Supplementary note: single-residue substitutions in a 64-residue minibinder against a Kitasatospora thioesterase domain-containing protein

The target is a thioesterase domain-containing protein from unclassified Kitasatospora, and the sequence shown may be one domain of it.

Target sequence: MPRKTYRAFDSSPLWGTPVKVDPLRAPALAERLLTLADLASCYAEELIGPDDEECTVMGYCLGAGFALALAEAVSCRIPVTKVVLLDPAELSREQCQIVLNRLAGGRDTDPDAPDIRDIPADQAFSLGTAHLKTRLDETLANLPDAARAELLRMNTSWFGFVLASATAELPRLDVDLRSVFSRDVQGSGFIPLSDGVDRLDVPASEFFSALCGSDLVAALR

Starting binder sequence: MSFFDDPLDFLADPERRQAFIEVLLRNIEENRRENGYVDYREVVESTEDEVFPDFPFYRVFVFR

All structures, contacts and outcomes below come from computation; nothing here has been measured at the bench, and whether any of these designs really binds is unknown.

The modelled site on the target is largely nonpolar, with charged residues around and within it. Helical residues L24, F66, A67, V99, A147, L151, W158 and F161 provide much of the greasy surface. R102, E150 and R153 add charge, and the strand residues C55 to Y60 offer an exposed backbone edge. In the starting design, the binder meets this site with four elements. Its N-terminal loop places L8 against target Q95 and V99, while D6 and D9 both form salt bridges with R102. Helix 1 sets F20 on L151 and L25 on L143. Helix 2 lays Y40 over P144, A146 and A147, with R41 beside E150 and R153. Finally, the C-terminal segment, residues 56 to 64, puts Y58 into a pocket lined by P23, L24, W158 and F161, then runs as a strand whose backbone hydrogen-bonds with V19, V21, T56 and M58 of the target.

Trial 1 tests R17->E in helix 1. If this substitution is made, predicted binding to the target is likely to be comparable, and the working design stays the starting one. R17 only grazes target L103 and L136, and E17 makes no lasting contact at all. Reversing the charge probably matters little because the original side chain has no strong partner to lose. Elsewhere, binder L11 gains V99 while F61 loses Y6.

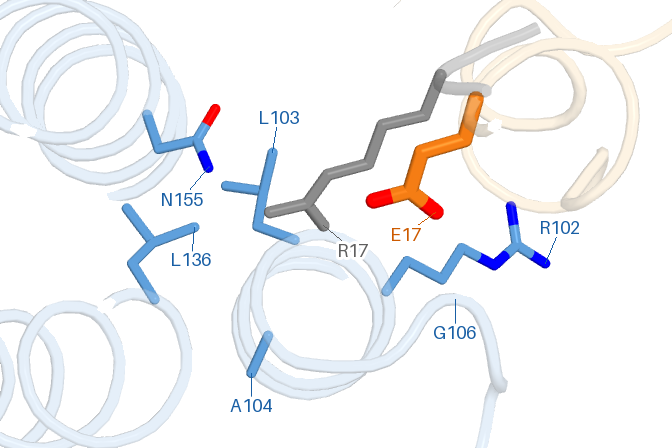
Close-up of R17->E with target residues R102, L103, A104, G106, L136 and N155; the old side chain is gray, the new one orange and the target's residues blue. The close-ups each come from a single predicted structure, whose polar contacts are dashed; the discussion ignores those that don't recur across predictions.

Trial 2 tests D6->S in the N-terminal loop. Variant D6->S on the binder: predicted affinity is increased relative to the working design, so S6 is carried forward. D6 holds a salt bridge with target R102; S6 gives that up and lightly meets W158. The neighboring binder phenylalanines gain ground, F3 against L62 and L91 and F4 against Q95, although L8 loses V99 and E48 loses its salt bridge with R25. The added nonpolar contact may outweigh the lost ion pair.

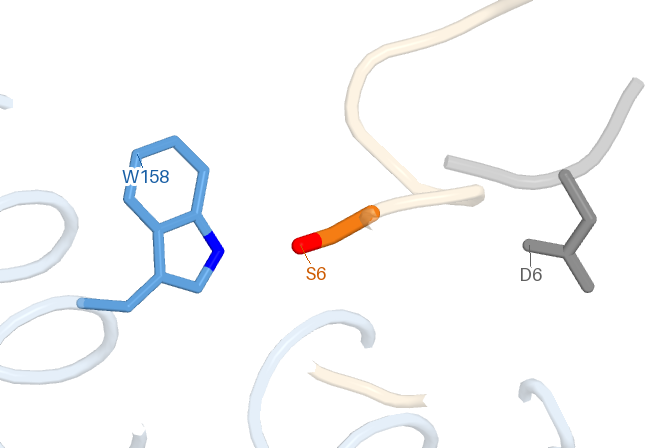
Close-up of D6->S with target residue W158, the old binder laid onto the new pose.

Trial 3 tests A12->S, also in the N-terminal loop. Predicted affinity for the target after A12->S: reduced. The working design keeps A12. The alanine rests against target G105, whereas the serine sits against G106. Around it, F3 gains A89 and E45 gains R25, while L8 exchanges W158 for N155. The contacts are reshuffled more than lost, so they explain the result only weakly; a polar hydroxyl may be less welcome than a plain methyl here.

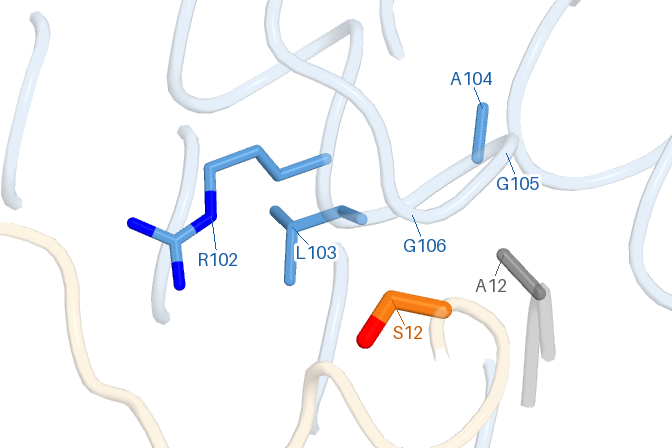
Close-up of A12->S with target residues R102, L103, A104, G105 and G106.

Trial 4 tests E50->P in helix 2. The predicted grip of the E50->P variant on the target loosens greatly, and E50 is retained. This glutamate does little at the interface beyond a faint touch on K4, and P50 has no settled partner. Yet the whole pose shifts: F3 leaves L62 and L91, and L8 leaves W158 for L103 and N155. Proline fits poorly within a helix, so the damage probably comes through the binder's own shape.

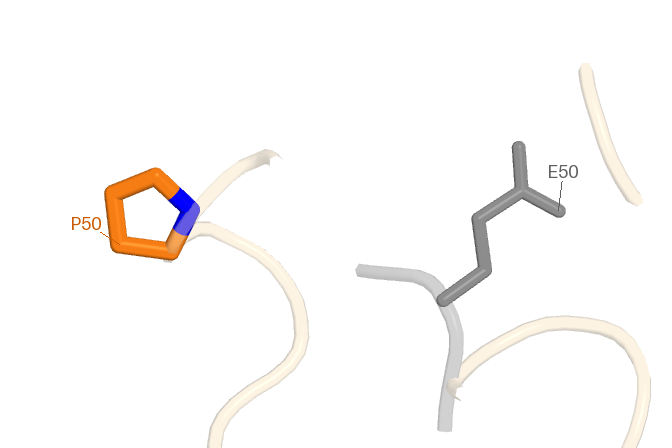
Close-up of E50->P, the old binder laid onto the new pose, with no target residue close enough to be drawn.

Trial 5 tests F4->W in the N-terminal loop. F4->W seems to leave predicted affinity intact, and F4 stays in the working design. F4 lies against target Q95, I98, V99 and R102, and its backbone hydrogen-bonds to R102. W4 keeps that hydrogen bond and every one of those neighbors except the side-chain contact with R102, while binder L11 drops L136 and L140. One large aromatic ring system replacing another probably preserves most of the nonpolar contact.

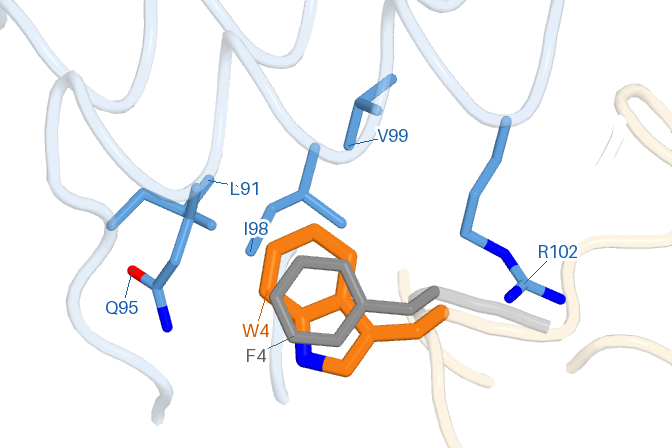
Close-up of F4->W with target residues L91, Q95, I98, V99 and R102.

Trial 6 tests F55->W, in the loop leading to the C-terminal strand. Basically, F55->W pushes predicted binding nowhere, so F55 remains. Both side chains rest on target W158, and the remaining changes are small: I21 gains L140 and L11 loses L151. Aromatic contact with W158 is available to either residue, which probably explains the even result.

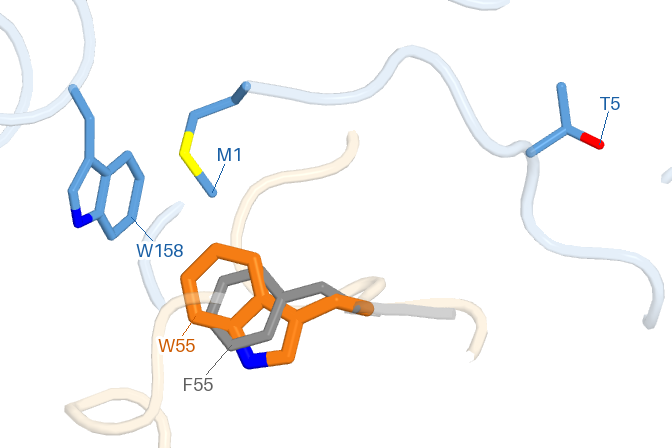
Close-up of F55->W with target residues M1, T5 and W158.

Trial 7 tests D54->L in the same loop. If D54->L is made, predicted binding to the target is likely to be poorer, and D54 is kept. The aspartate side chain hydrogen-bonds to the backbone of target T5 and touches K4; L54 finds no lasting partner. F55 turns toward Y6 and Y60, but the backbone hydrogen bonds from F4 to R102 and from R59 to Y60 disappear. Leucine cannot replace the polar side-chain interaction, a likely part of the cost.

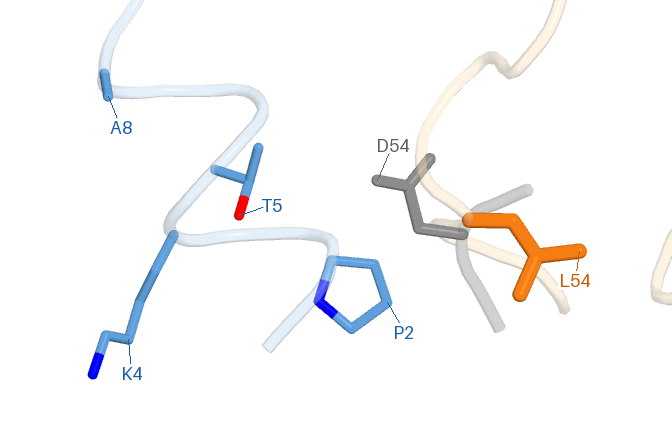
Close-up of D54->L with target residues P2, K4, T5 and A8.

Trial 8 tests E45->F in helix 2. Variant E45->F on the binder: predicted affinity is matched to the working design, which keeps E45. The glutamate forms a salt bridge with target R25, while the phenylalanine lies across L24, R25 and M154. Nearby, binder E42 takes up a salt bridge with R25 and the R41 side chain hydrogen-bonds to the R25 backbone, but Y40 loses P144 and R59 loses its backbone pairing with Y60. Nonpolar contact probably compensates for the lost charge pair.

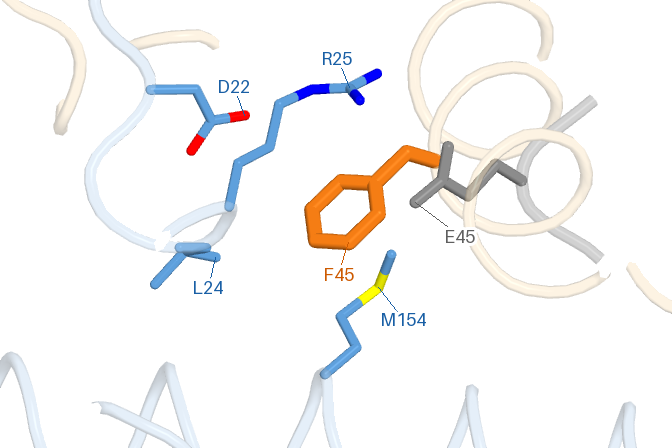
Close-up of E45->F with target residues D22, L24, R25 and M154.

Trial 9 tests R41->E in helix 2. Predicted affinity for the target after R41->E: reduced. R41 is retained. The arginine sits between opposite charges, bridging to target E150 and lying close to R153, which shares its charge. E41 inverts the arrangement, bridging to R153 and crowding E150. L8 also trades W158 for N155. Since one ion pair and one like-charge clash exist either way, the contacts do not say why arginine is preferred.

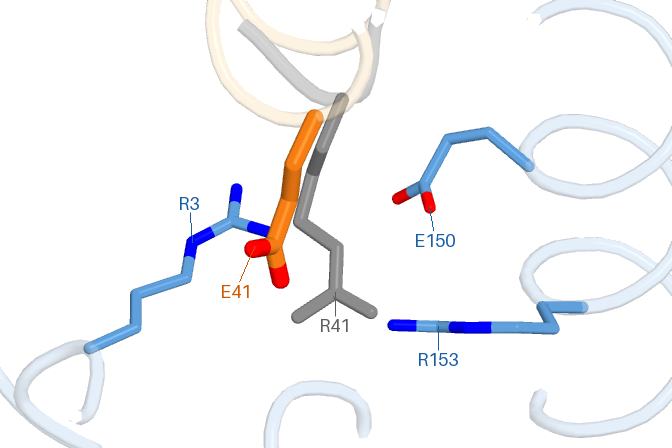
Close-up of R41->E with target residues R3, E150 and R153.

Trial 10 tests Y40->W, one position earlier in helix 2. The predicted grip of the Y40->W variant on the target loosens, and Y40 stays. Tyrosine and tryptophan both cover target P144, A146 and A147, and the only other recorded change is that binder R41 comes near R25, a like charge. The contact lists do not account for the loss; the bulkier ring system may simply fit less comfortably.

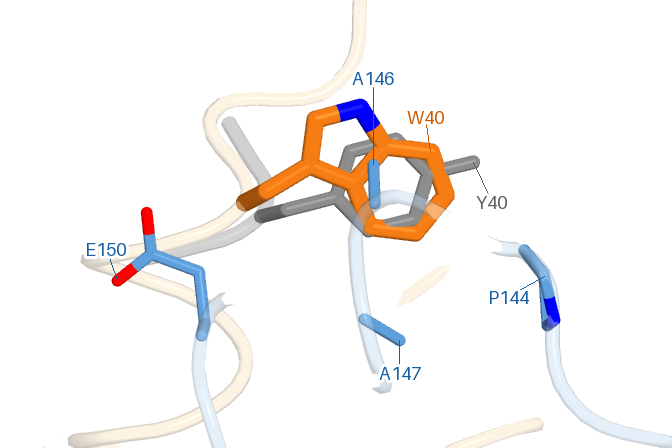
Close-up of Y40->W with target residues P144, A146, A147 and E150.

Trial 11 tests R59->N, in the loop just before the C-terminal strand. R59->N seems to diminish affinity in the prediction, and R59 is kept. The arginine side chain hydrogen-bonds to the backbone of target T5 and lies against Y60 and F208, while its own backbone pairs with that of Y60. N59 comes near several residues, among them K4, D22 and P23, but engages none firmly. Its shorter side chain probably cannot keep the arginine's reach. L8 also loses W158, and F4 its backbone hydrogen bond to R102.

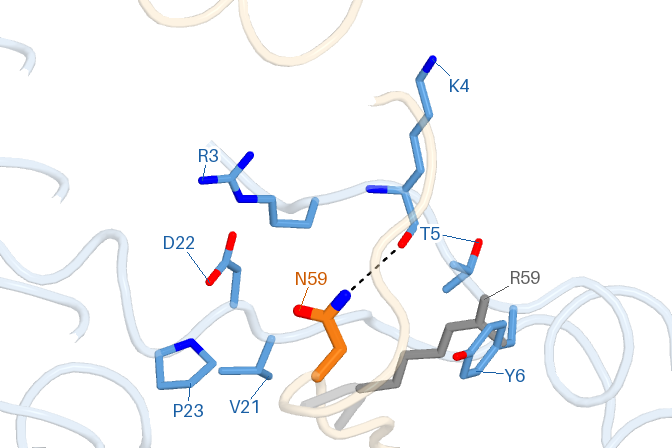
Close-up of R59->N with target residues R3, K4, T5, Y6, V21, D22 and P23.

Trial 12 returns to helix 2 with R41->N. Basically, R41->N pushes predicted binding sharply downward, and the working design still carries R41. N41 continues to touch target E150, but the salt bridge to it is gone, as is the approach to R153. The asparagine is shorter and uncharged, so losing the ion pair is a likely contributor.

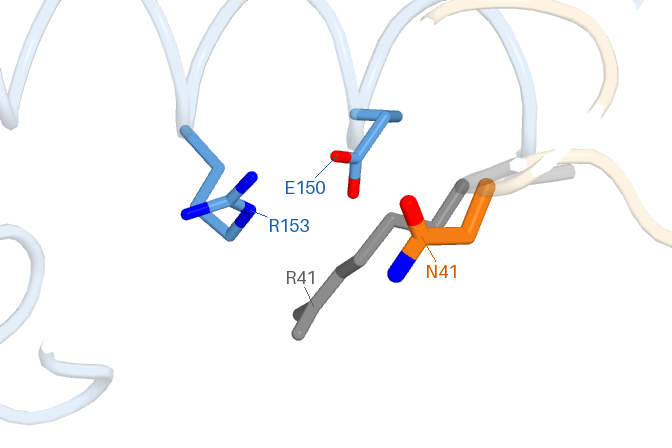
Close-up of R41->N with target residues E150 and R153.

Trial 13 returns to position 50 with E50->Q. If E50->Q is made, predicted binding to the target is likely to be comparable, and E50 remains. The faint touch on K4 goes, and binder E45 loses its salt bridge with R25. Glutamine is close to glutamate in size and suits a helix, so the charge at this position is probably not important.

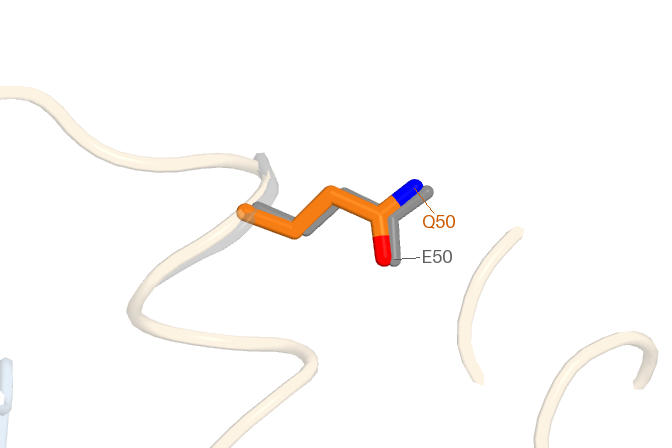
Close-up of E50->Q, with no target residue close enough to be drawn.

Trial 14 returns to the N-terminal loop with F4->R. Variant F4->R on the binder: predicted affinity is decreased relative to the working design, so F4 stays. The backbone hydrogen bond to target R102 survives, and R4 gains a salt bridge with D108. However, it leaves Q95, I98 and V99 and lies against R102, a like charge. D5 loses its own salt bridge with R102. Exchanging nonpolar contact for a charge beside another positive charge is a plausible reason.

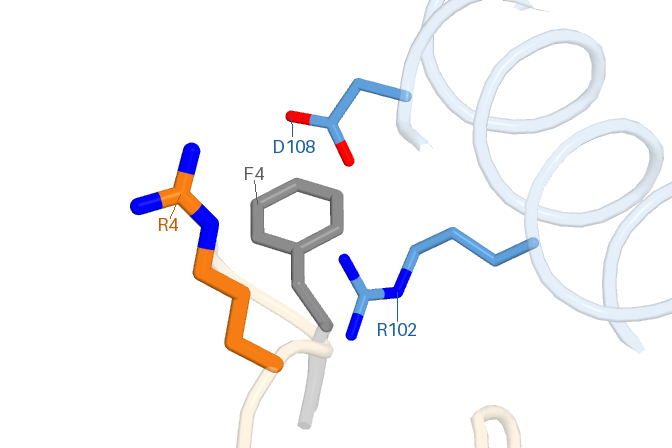
Close-up of F4->R with target residues R102 and D108, the old binder laid onto the new pose.

Trial 15 tests F4->L at the same position. Predicted affinity for the target after F4->L: improved. L4 joins S6 in the working design. It keeps the contact with target Q95 and the backbone hydrogen bond to R102, but gives up I98, V99 and the side-chain contact with R102. Meanwhile F3 gains A89, P7 gains W158, L8 swaps W158 for N155, and E45 loses its salt bridge with R25. The direct contacts shrink, so they do not explain the gain; a smaller nonpolar side chain may simply fit better.

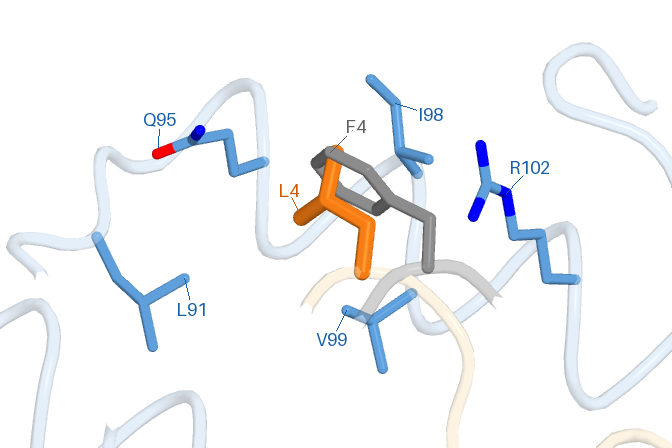
Close-up of F4->L with target residues L91, Q95, I98, V99 and R102.

Trial 16 tests D9->A in the N-terminal loop. The predicted grip of the D9->A variant on the target tightens, and A9 is carried forward with S6 and L4. In the current model D9 touches target R102 without forming a salt bridge; A9 only skims R102 and L103. The backbone hydrogen bond from L4 to R102 is lost as well. No new contact accounts for the gain, though removing a charge that lacks a firm partner may help.

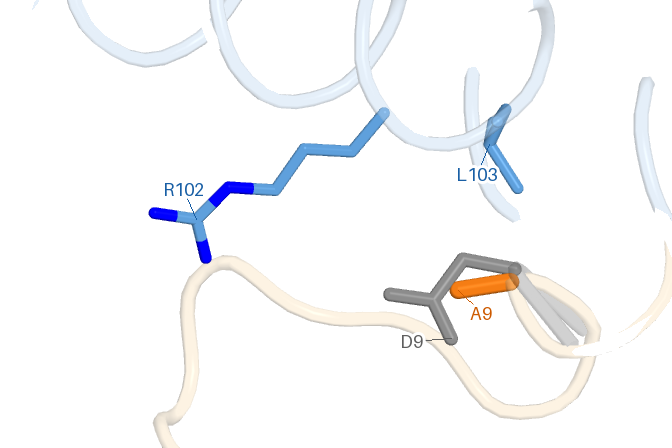
Close-up of D9->A with target residues R102 and L103.

Trial 17 tests R41->W in helix 2. R41->W seems to diminish predicted affinity, and R41 is retained. The arginine lies along target E150 and R153; W41 leaves both and instead contacts and hydrogen-bonds with D22. L4 gains V99 and L24 gains A147, but S6 loses L103, A12 loses G105 and R17 loses T139. The large aromatic ring probably does not suit the charged spot that arginine occupies.

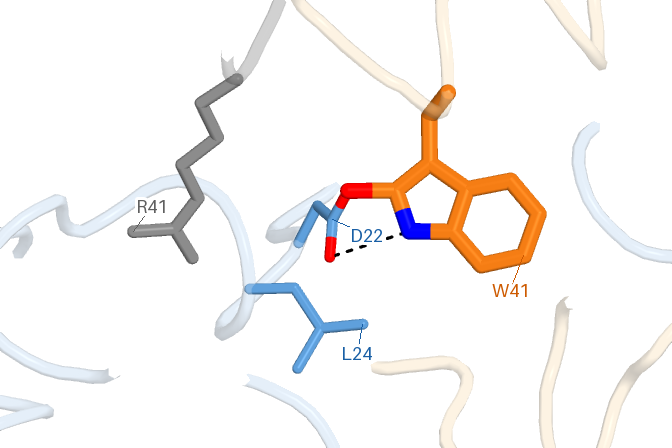
Close-up of R41->W with target residues D22 and L24, the old binder laid onto the new pose.

Trial 18 tests Y58->D, in the loop before the C-terminal strand. Basically, Y58->D pushes predicted binding sharply downward, and Y58 is kept. The tyrosine fills the pocket formed by target P23, L24, W158 and F161. D58 abandons all four, touching T5 and forming a salt bridge with K20 instead. A small charged side chain is a poor substitute for an aromatic ring in a nonpolar pocket, and the new ion pair evidently does not compensate in the model.

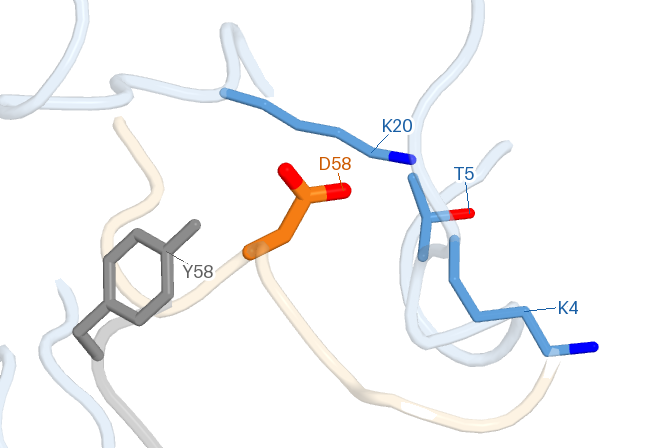
Close-up of Y58->D with target residues K4, T5 and K20, the old binder laid onto the new pose.

The best design overall is therefore the one reached at trial 16, carrying D6->S, F4->L and D9->A. Its predicted binding is far better than that of the starting design, and its modelled interface is confident.

Final binder sequence: MSFLDSPLAFLADPERRQAFIEVLLRNIEENRRENGYVDYREVVESTEDEVFPDFPFYRVFVFR

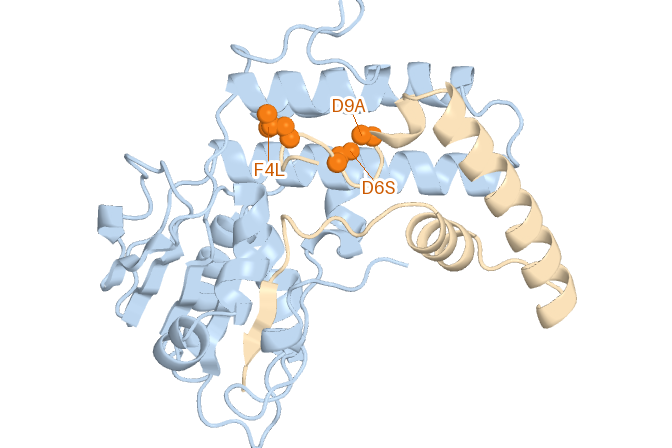
The whole final complex, target pale blue and binder pale orange, with the side chains that differ from the start as orange spheres.

Taken together, the predictions favor a binder that covers this target's nonpolar surface and spends charge sparingly. Y58 is a central position: it wants an aromatic side chain for the pocket of P23, L24, W158 and F161, and aspartate there is strongly disfavored. Position 40 favors tyrosine over the larger tryptophan against P144, A146 and A147. Position 55 accepts either phenylalanine or tryptophan on W158.

In the N-terminal loop, position 4 wants a nonpolar side chain. Leucine is favored, phenylalanine and tryptophan are about equal behind it, and arginine is poorer. Serine at 6 and alanine at 9 are each favored over aspartate, even though both aspartates begin with salt bridges to R102; D5 still makes that pairing in the final model. Position 12, close to G105, favors alanine over serine.

Charge and polarity do earn their place at certain points. Position 41, beside E150 and R153, favors arginine over glutamate, asparagine and tryptophan, with asparagine costing most. D54 and R59 both reach the backbone of T5 through their side chains in the models where they were tested, and neither leucine at 54 nor asparagine at 59 is an adequate replacement. Position 45 is more forgiving, taking glutamate or phenylalanine.

Positions with little contact divide into two kinds. R17 tolerates a reversed charge, and E50 tolerates glutamine, but proline at 50 is heavily penalized, so a helix should be protected even where it hardly meets the target. The C-terminal strand, residues 60 to 63, pairs its backbone with the target's and sets V60 and F63 against nonpolar residues. It was never varied, so keeping it is a reasonable default rather than a tested lesson.